# Reshaping a minibinder against a Wolbachia leucine-rich repeat protein

The target is a leucine-rich repeat domain-containing protein from Wolbachia.

Target sequence: MRCQLKYLHSILTEGKVDFSEYVHNQALTISDINTKINVKELANFLQSKKDIKELNLINVEVDSKDIKELGKLTHLTSLTLRNNKLGFEGAGYIGQGNLPNLTLLEISNNHIGDIGFAFLIGSKRLPNLTLLNVENNNIVGVWRHHYGGDIALKNLT

Starting minibinder: MDEEEKAYLRFVIREFVRSLIRKGENPMDDDSIKYIKKILNEFGFKDIDFDSIKEIVEEILEEL

A model of the two together, with the target as the first chain:
Amino acid sequence: MRCQLKYLHSILTEGKVDFSEYVHNQALTISDINTKINVKELANFLQSKKDIKELNLINVEVDSKDIKELGKLTHLTSLTLRNNKLGFEGAGYIGQGNLPNLTLLEISNNHIGDIGFAFLIGSKRLPNLTLLNVENNNIVGVWRHHYGGDIALKNLT
Amino acid sequence: MDEEEKAYLRFVIREFVRSLIRKGENPMDDDSIKYIKKILNEFGFKDIDFDSIKEIVEEILEEL
């Protein structure tokens, strides 16, 4: 699902951005915008709104430095970062973050590689994770054979 | 460092070794060990030193 976003309605770029405009049914979704999101401000907003338990940032150029800000949102149960720029570093920050309630992690097409995958599946900091989608991340190691071929869980959320 | 953390580190270091080999680099080079140490420190594994990483890398290479 693609979210239409009018950057000009964010005239508060000289002030606070109103992230509440992206909230629907306890989920915050930002998709396919051509301006960089201030992820630190987003994280602060979500820390003040703990009823928002699902975060979806799709094709919005989130990188590994941004993930450090998201890895402290302990109340999140679902995190989708599809089509961003995490790298293995971003996967490492997720795996070493503080996301104890996360049950779903979707990070397809983020160039996390085998190193990034190792950080995630070896982590003890994701105790409630039941669905992991790492499709299209250049994961080519032996574990493809141990997890029944393609490790990516399709978009079955 | 506890046994579970050591197992996790060995698991991650193995993938660094495989990545370096695929790039045609020598995982035993001092620069490779320093790179692995820098990254592990970044993710909170600050107690593992150069010699410990090198020993783990050597063990992994014998298994591959």
């Amino acid at each position: 699902m693609r979210c239409q976003l009018k950057y000009l309605h964010s005239i508060l770029t000289e002030g606070k951005v109103d992230f509440s405009e992206y909230v629907h049914n306890q989920a915050l979704t930002i998709s396919d915008i051509n301006t960089k999101i201030n992820v630190k401000e987003l994280a602060n907003f979500l820390q003040s709104k703990k009823d928002i338990k699902e975060l979806n940032l799709i094709n919005v150029e989130v990188d590994s430095k941004d993930i450090k800000e998201l890895g402290k949102l302990t109340h999140l149960t679902s995190l989708t970062l599809r089509n961003n720029k995490l790298g293995f570093e971003g996967a490492g920050y997720i795996g070493q973050g503080n996301l104890p309630n996360l049950t779903l992690l979707e990070i397809s097409n983020n160039h996390i590689g085998d190193i990034g995958f190792a950080f995630l599946i070896g982590s003890k900091r994701l105790p409630n994770l039941t669905l992991l989608n790492v499709e299209n991340n250049n994961i080519v190691g032996v574990w493809r054979h141990h997890y029944g071929g393609d490790i990516a869980l399709k978009n079955l959320t | 460092m506890d046994e579970e953390e050591k197992a996790y580190l060995r698991f991650v270091i193995r993938e660094f070794v495989r990545s370096l080999i695929r790039k045609g680099e020598n995982p035993m080079d001092d620069d490779s060990i320093k790179y692995i140490k820098k990254i592990l420190n970044e993710f909170g594994f600050k107690d593992i030193d150069f010699d410990s990483i090198k020993e783990i890398v050597e063990e992994i290479l014998e298994e591959l």

Every structure and binding outcome described here comes from computation, not from experiment.

## The binder's first helix and its neighbors

The first variant makes the binder swaps Glu15Asp/Glu42Asn, and predicted affinity falls sharply. In the starting design, Glu15 on helix 1 lies against the target's Asp114, Ile115, Ala118 and Trp143, while Glu42 on helix 2 hydrogen-bonds to target Tyr93. Aspartate shortens the side chain at 15 but keeps a negative charge like that of Asp114, and asparagine at 42 is shorter and neutral. The variant cannot be placed reliably on the target, so its contacts are unknown. The start remains the working design.

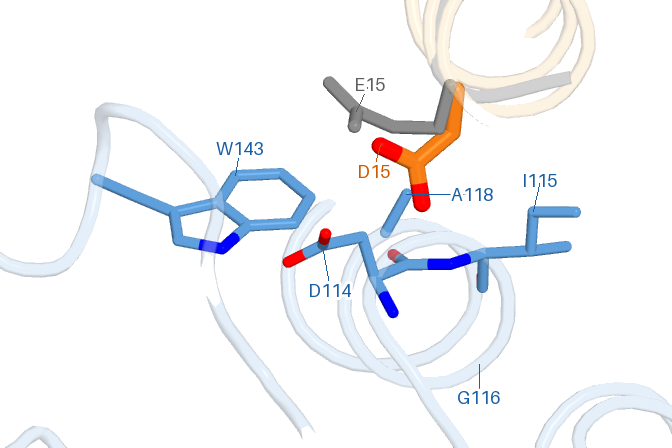
Glu15Asp, laid onto the earlier design's pose, with the old side chain gray, the new one orange, and target Asp114, Ile115, Gly116, Ala118 and Trp143 blue. These views use one predicted model apiece and draw its polar contacts as dashes; the text counts only contacts that most of the models share.

Val12Ala/Glu15Val is a far poorer predicted binder. Binder Val12 rests on the target's Ala118 and Phe119, and alanine offers less surface to cover them. Valine at 15 removes the charge, but branches close to the backbone, which helices tend to disfavor. No dependable binding mode emerges, and either swap could be responsible.

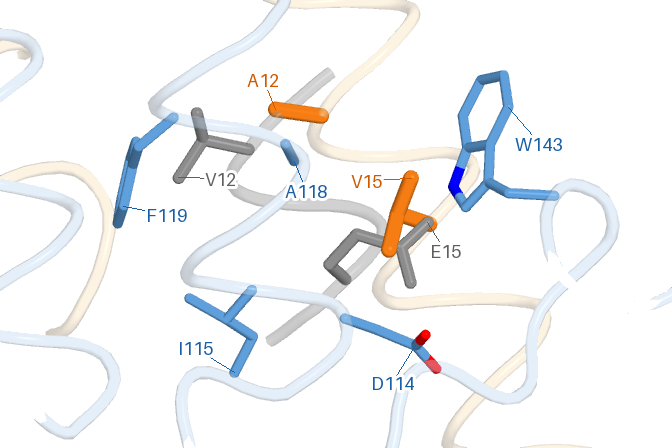
Glu15Val and Val12Ala with target Asp114, Ile115, Ala118, Phe119 and Trp143.

With Phe16Leu, computed binding goes down. Binder Phe16 reaches from helix 1 into a hydrophobic cluster formed by the target's Phe88, Ile115 and Phe119. Leucine is also greasy, but smaller and without a flat ring. Its placement is uncertain, though the result suggests that hydrophobicity alone is not enough here.

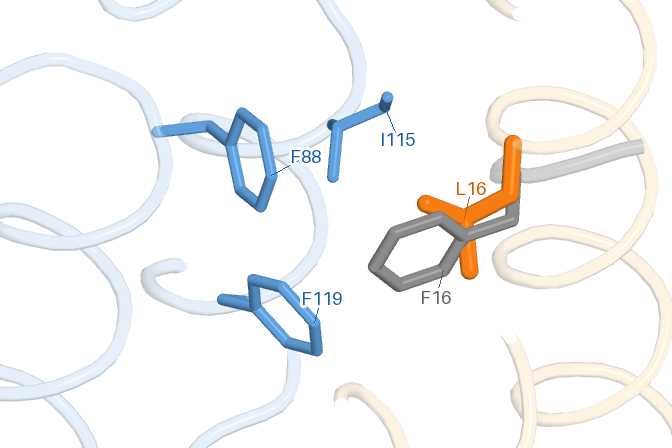
Phe16Leu beside target Phe88, Ile115 and Phe119.

The pair Tyr8Thr/Arg22His is computed to be strongly unfavorable. Binder Tyr8 hydrogen-bonds to target Gln96 and the backbone of Phe119, and lies over Gly122 and Ser123. Farther along helix 1, Arg22 forms a salt bridge with target Asp114. Threonine lacks tyrosine's reach and histidine is mostly uncharged, so both sites may suffer, but the predicted complex is too uncertain to tell.

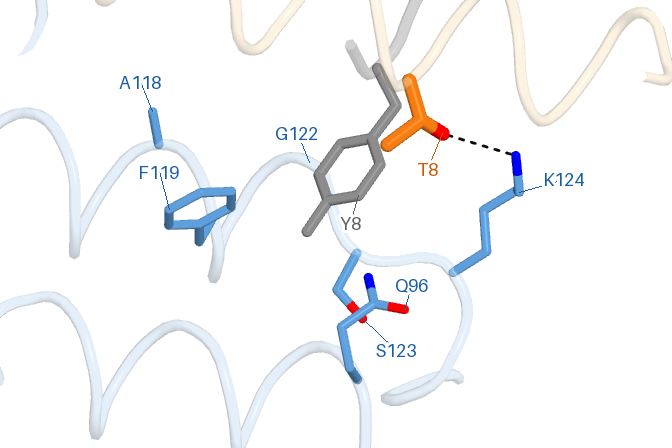
Tyr8Thr with target Gln96, Ala118, Phe119, Gly122, Ser123 and Lys124.

After Phe11Trp/Phe45Trp, the modelled interface deteriorates. Phe11 on the binder's first helix meets target Ala118, Ile121, Gly122 and Trp143, and Phe45 in a binder loop leans on target Gln96. Tryptophan keeps both positions aromatic while adding bulk. Crowding is a plausible cause, although there is no trustworthy pose in which to check it.

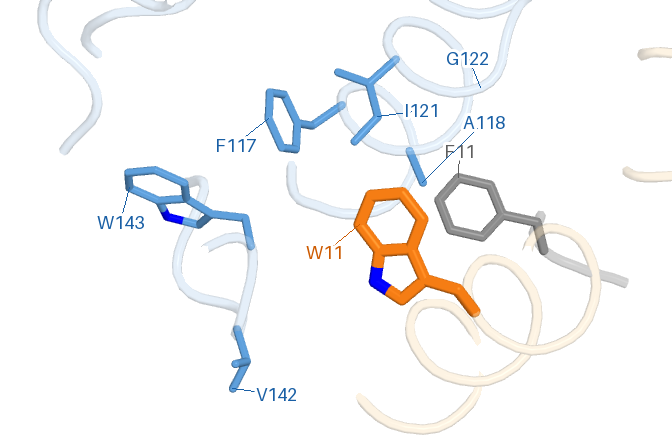
Phe11Trp among target Phe117, Ala118, Ile121, Gly122, Val142 and Trp143.

Phe16Met gives a poorer predicted binder. A flexible methionine could in principle adapt to the target's Phe88, Ile115 and Phe119, yet the variant finds no well-defined position. Together with the leucine result, this hints that the cluster prefers the shape of a phenyl ring.

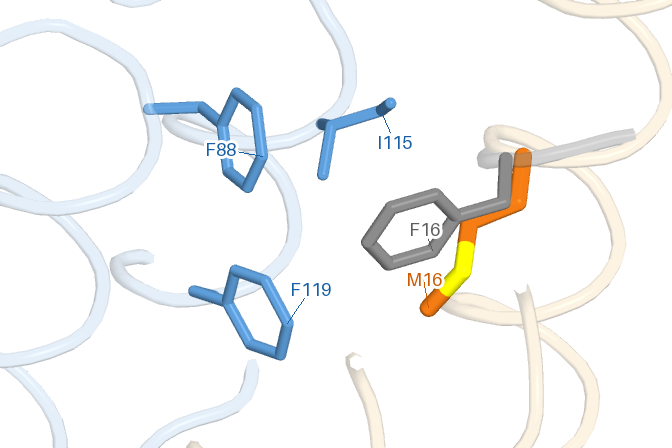
Phe16Met beside target Phe88, Ile115 and Phe119.

Predicted affinity falls with Glu4Asp/Tyr8Gln/Arg18Trp.
Aspartate shortens binder Glu4, the salt-bridge partner of target Lys124. Glutamine at 8 can still make hydrogen bonds but has no ring to lay over target Phe119 and Gly122. Binder Arg18, replaced by a bulky aromatic, only grazes target Val142. The new contacts are unresolved, and the three effects cannot be separated.

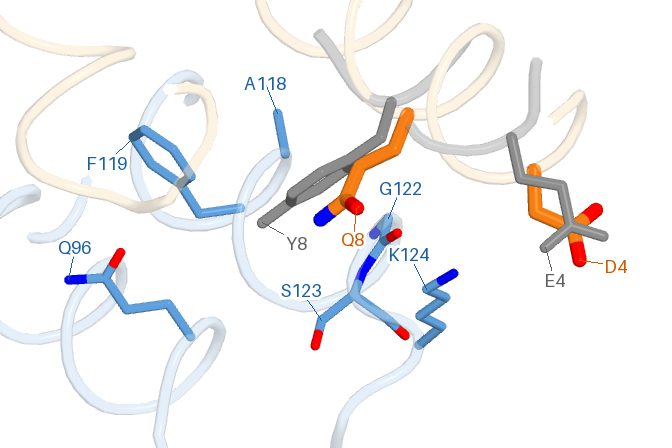
Tyr8Gln and Glu4Asp with target Gln96, Ala118, Phe119, Gly122, Ser123 and Lys124.

With Glu4Gly/Phe16Trp, computed binding goes down steeply. Glycine removes the side chain that pairs with target Lys124 and tends to loosen a helix, while tryptophan may be too large for the cluster around target Phe88. Both are inferences, since the model settles on no convincing arrangement. The working design is still the starting sequence.

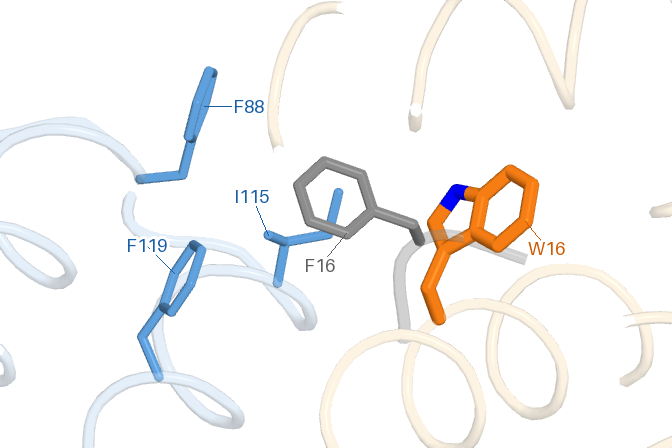
Phe16Trp beside target Phe88, Ile115 and Phe119.

With Tyr8His/Glu15Ala, computed binding goes up. Binder His8 gives up tyrosine's hydrogen bonds to target Gln96 and Phe119, bonding instead to the backbone of Ala118 and Gly122. Binder Ala15 still touches target Asp114 and Ile115, but no longer brings a like charge close. Elsewhere, binder Ile39 and Phe45 gain contact with target Phe119, while binder Phe11, Phe16 and Phe45 lose touch with Gly122, Phe88 and Gln96, respectively.

Relief of repulsion may contribute, but the earlier variant with valine at 15 also removed the charge and fared badly. Alanine's small size and liking for helices could matter, as could the accompanying swap in each case. Both swaps enter the working design.

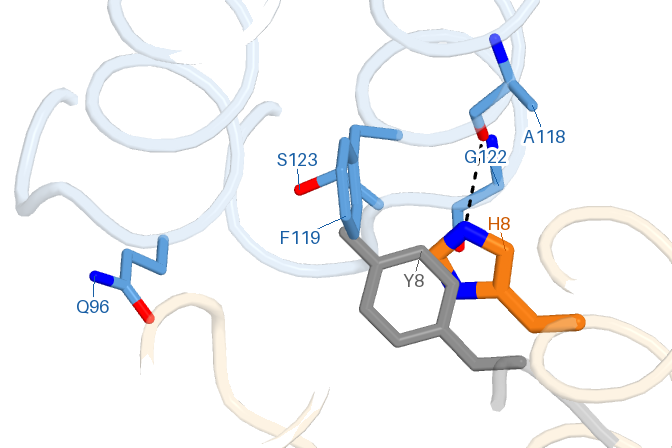
Tyr8His with target Gln96, Ala118, Phe119, Gly122 and Ser123.

## Around the target's Tyr93 and Lys124

Glu4Thr/Glu42Tyr is a far poorer predicted binder than this new working design. Binder Thr4 loses the salt bridge to target Lys124 and makes no lasting contact in its place. Binder Tyr42 touches and hydrogen-bonds to target Tyr93, just as glutamate does. The missing salt bridge is the visible difference, but the contacts do not clearly account for so large a drop.

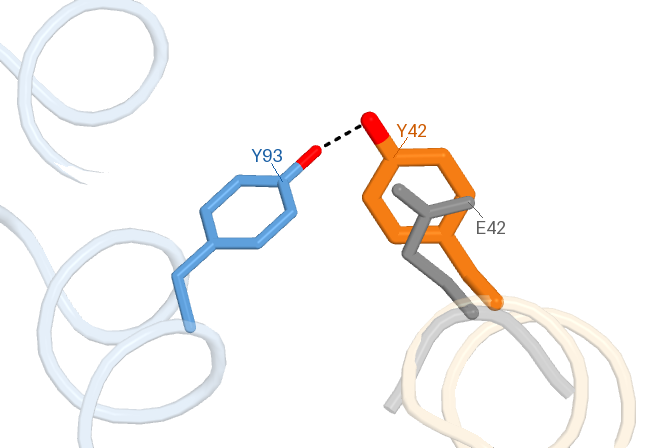
Glu42Tyr next to target Tyr93.

After Val12Ile/Phe43His, the modelled interface improves. Binder Ile12 brings an extra carbon to the same target residues, Ala118 and Phe119. In the binder loop, His43 stays against target Glu89, Gly92, Tyr93 and Phe119, and adds a hydrogen bond to the Glu89 backbone that a phenyl ring cannot make.

Binder His8 also gains contact with target Phe119 and Ser123, including a hydrogen bond to the Phe119 backbone. On the other side of the ledger, binder Glu4 loses its salt bridge, Glu42 its hydrogen bond to Tyr93, and Phe45 its contact with Phe119. Both swaps are carried forward.

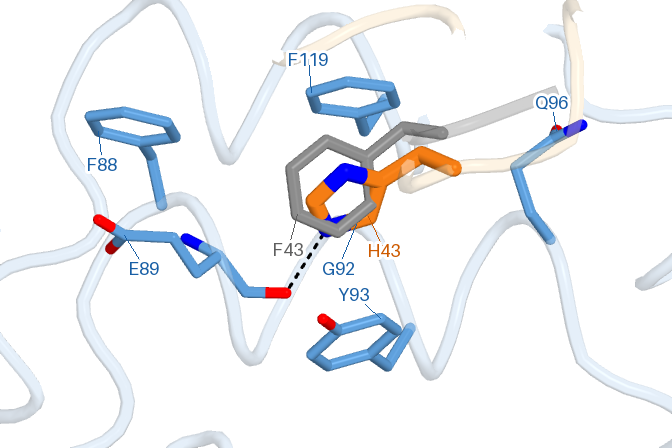
Phe43His with target Phe88, Glu89, Gly92, Tyr93, Gln96 and Phe119.

Glu4Asp on its own leaves predicted affinity about where it was. Binder Glu4 now only brushes target Lys124, whereas aspartate sits against it and restores the salt bridge. That pairing seems to be worth little here, perhaps because water competes for the charges. The working design keeps Glu4.

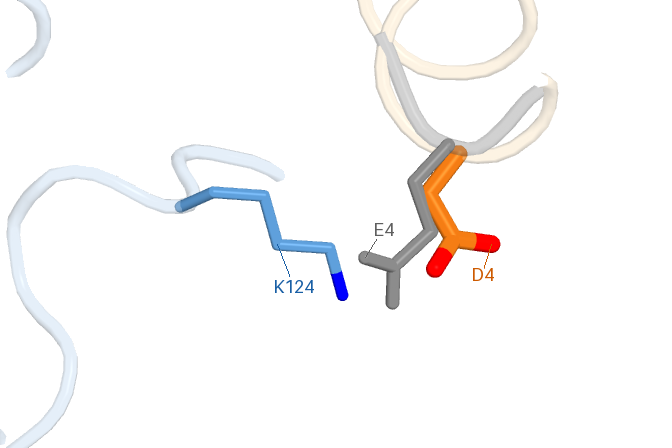
Glu4Asp next to target Lys124.

The combination Glu4Phe/Phe45Leu is computed to be unfavorable. Binder Phe4 lies along target Lys124 with no charge to complement it, and binder Leu45 keeps the contact with target Gln96 using a smaller side chain. Binder His8 also stops resting against target Phe119. The swaps may unsettle the neighboring fit, though neither can be singled out, and both are dropped.

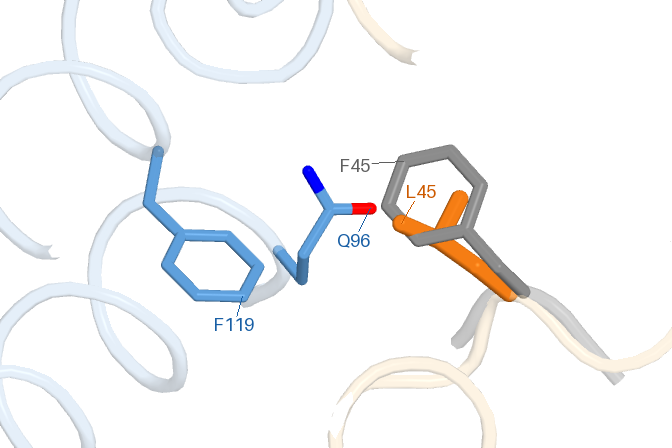
Phe45Leu with target Gln96 and Phe119.

## The hydrophobic surface from target Phe88 to Trp143

With Ser19Glu/Ile39Val/Ile53Val, one swap in each binder helix, predicted affinity rises. Glu19 touches target Ile115 as serine did, and Val39 retains isoleucine's contacts with target Phe88 and Phe119. Position 53 has no persistent contact with the target before or after. The unchanged contacts leave the gain unexplained, and all three swaps join the working design.

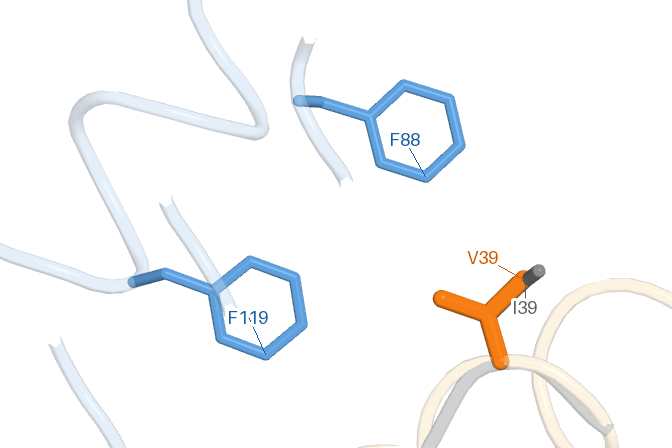
Ile39Val beside target Phe88 and Phe119.

Phe11Leu makes a better predicted binder. Leucine holds on to target Ala118 and Trp143 but no longer reaches Ile121 or His146. Binder Glu5 also loses a salt bridge with target Lys124, and binder Ala15 loses contact with Trp143. Because the gain comes as contacts are shed, a smaller hydrophobic residue may simply fit more comfortably, which would agree with the earlier setback involving tryptophan at 11. Leu11 is kept.

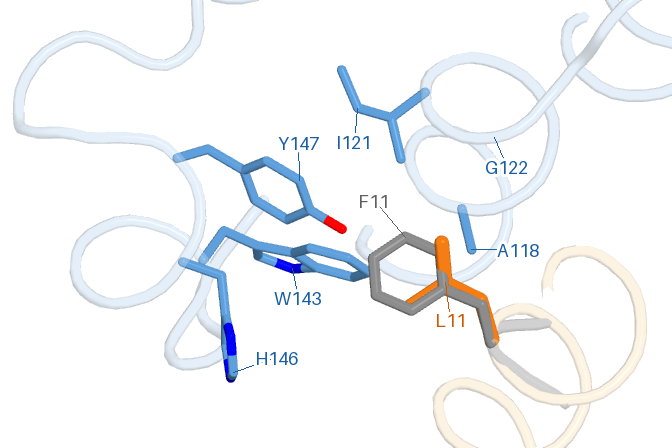
Phe11Leu among target Ala118, Ile121, Gly122, Trp143, His146 and Tyr147.

After Phe16His/Val39Met, the modelled interface deteriorates badly. Binder His16 meets target Phe88 and Ile115 just as phenylalanine does, but places polar nitrogens against these nonpolar side chains. Binder Met39 keeps contact with target Phe88 and loses Phe119. Either change could weaken the hydrophobic patch, and neither is retained.

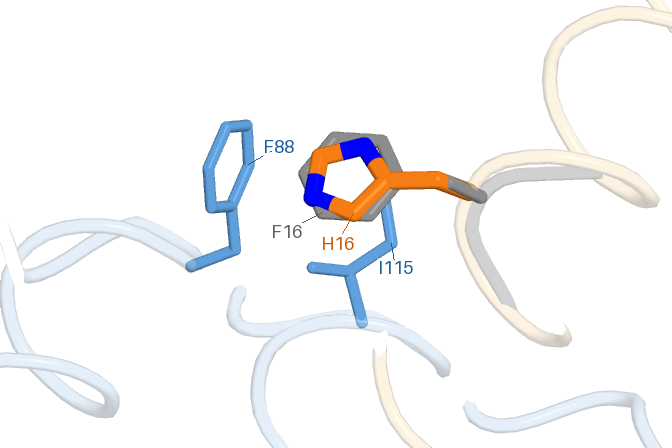
Phe16His beside target Phe88 and Ile115.

With Lys6Met/His43Phe, predicted affinity falls. Binder position 6 makes no stable target contact with either residue. Restoring Phe43 preserves the ring's contacts and lets binder Glu42 bond to target Tyr93 again, but removes the hydrogen bond to the target's Glu89 backbone. This fits a useful role for histidine at 43, although an indirect effect of Met6 cannot be excluded. The working design stays as it is.

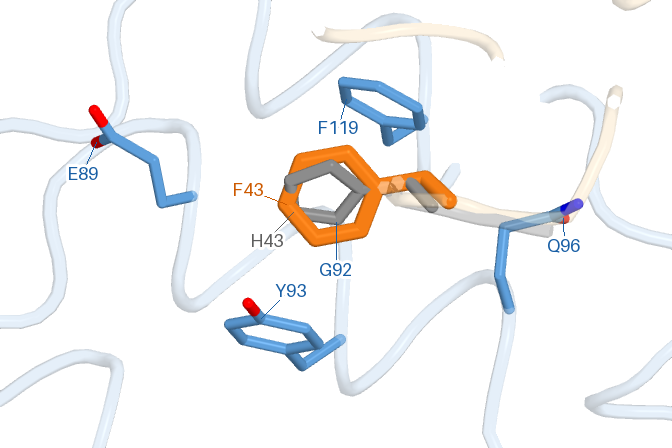
His43Phe with target Glu89, Gly92, Tyr93, Gln96 and Phe119.

## The whole interface

The best design overall carries Tyr8His/Phe11Leu/Val12Ile/Glu15Ala/Ser19Glu/Ile39Val/Phe43His/Ile53Val. It is a far better predicted binder than the start, and its interface is modelled with confidence.

Final sequence: MDEEEKAHLRLIIRAFVRELIRKGENPMDDDSIKYIKKVLNEHGFKDIDFDSVKEIVEEILEEL

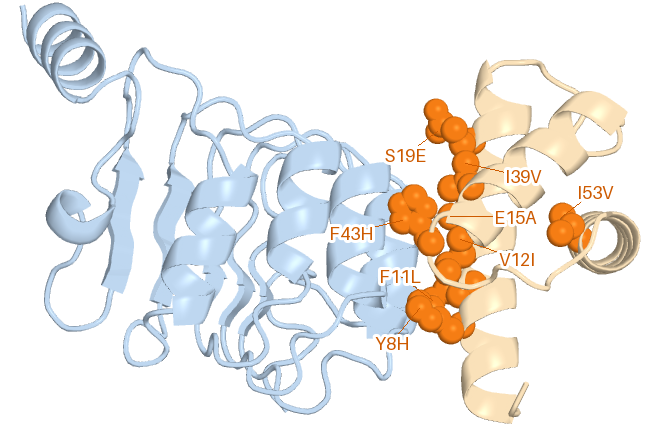
The final complex, with the target pale blue, the binder pale orange, and side chains that differ from the start shown as orange spheres.

Against this target, the predictions favor a hydrophobic center of carefully sized side chains. Binder Leu11 and Ile12 together cover target Ala118, Phe119 and Trp143, while binder Phe16 and Val39 cover Phe88, Ile115 and Phe119. Single swaps give the clearest evidence: leucine is preferred to phenylalanine at 11, and phenylalanine to leucine or methionine at 16.

Around that center, the predictions favor rings that can both lie against the target and hydrogen-bond to its backbone. Binder His8 does this near target Ala118 and Phe119, and binder His43 at target Glu89. The target's Asp114 is met by a small, neutral Ala15 and a positive Arg22, and binder Phe45 rests on target Gln96. These choices were tested only in combination, so their individual value is less certain.

The predictions argue against replacing Phe16 and, more tentatively, against extra bulk at 11, an acidic residue at 15, or methionine at 39. They also give little reason to chase a salt bridge from position 4 to target Lys124, which pairs with binder Asp2 in the final design.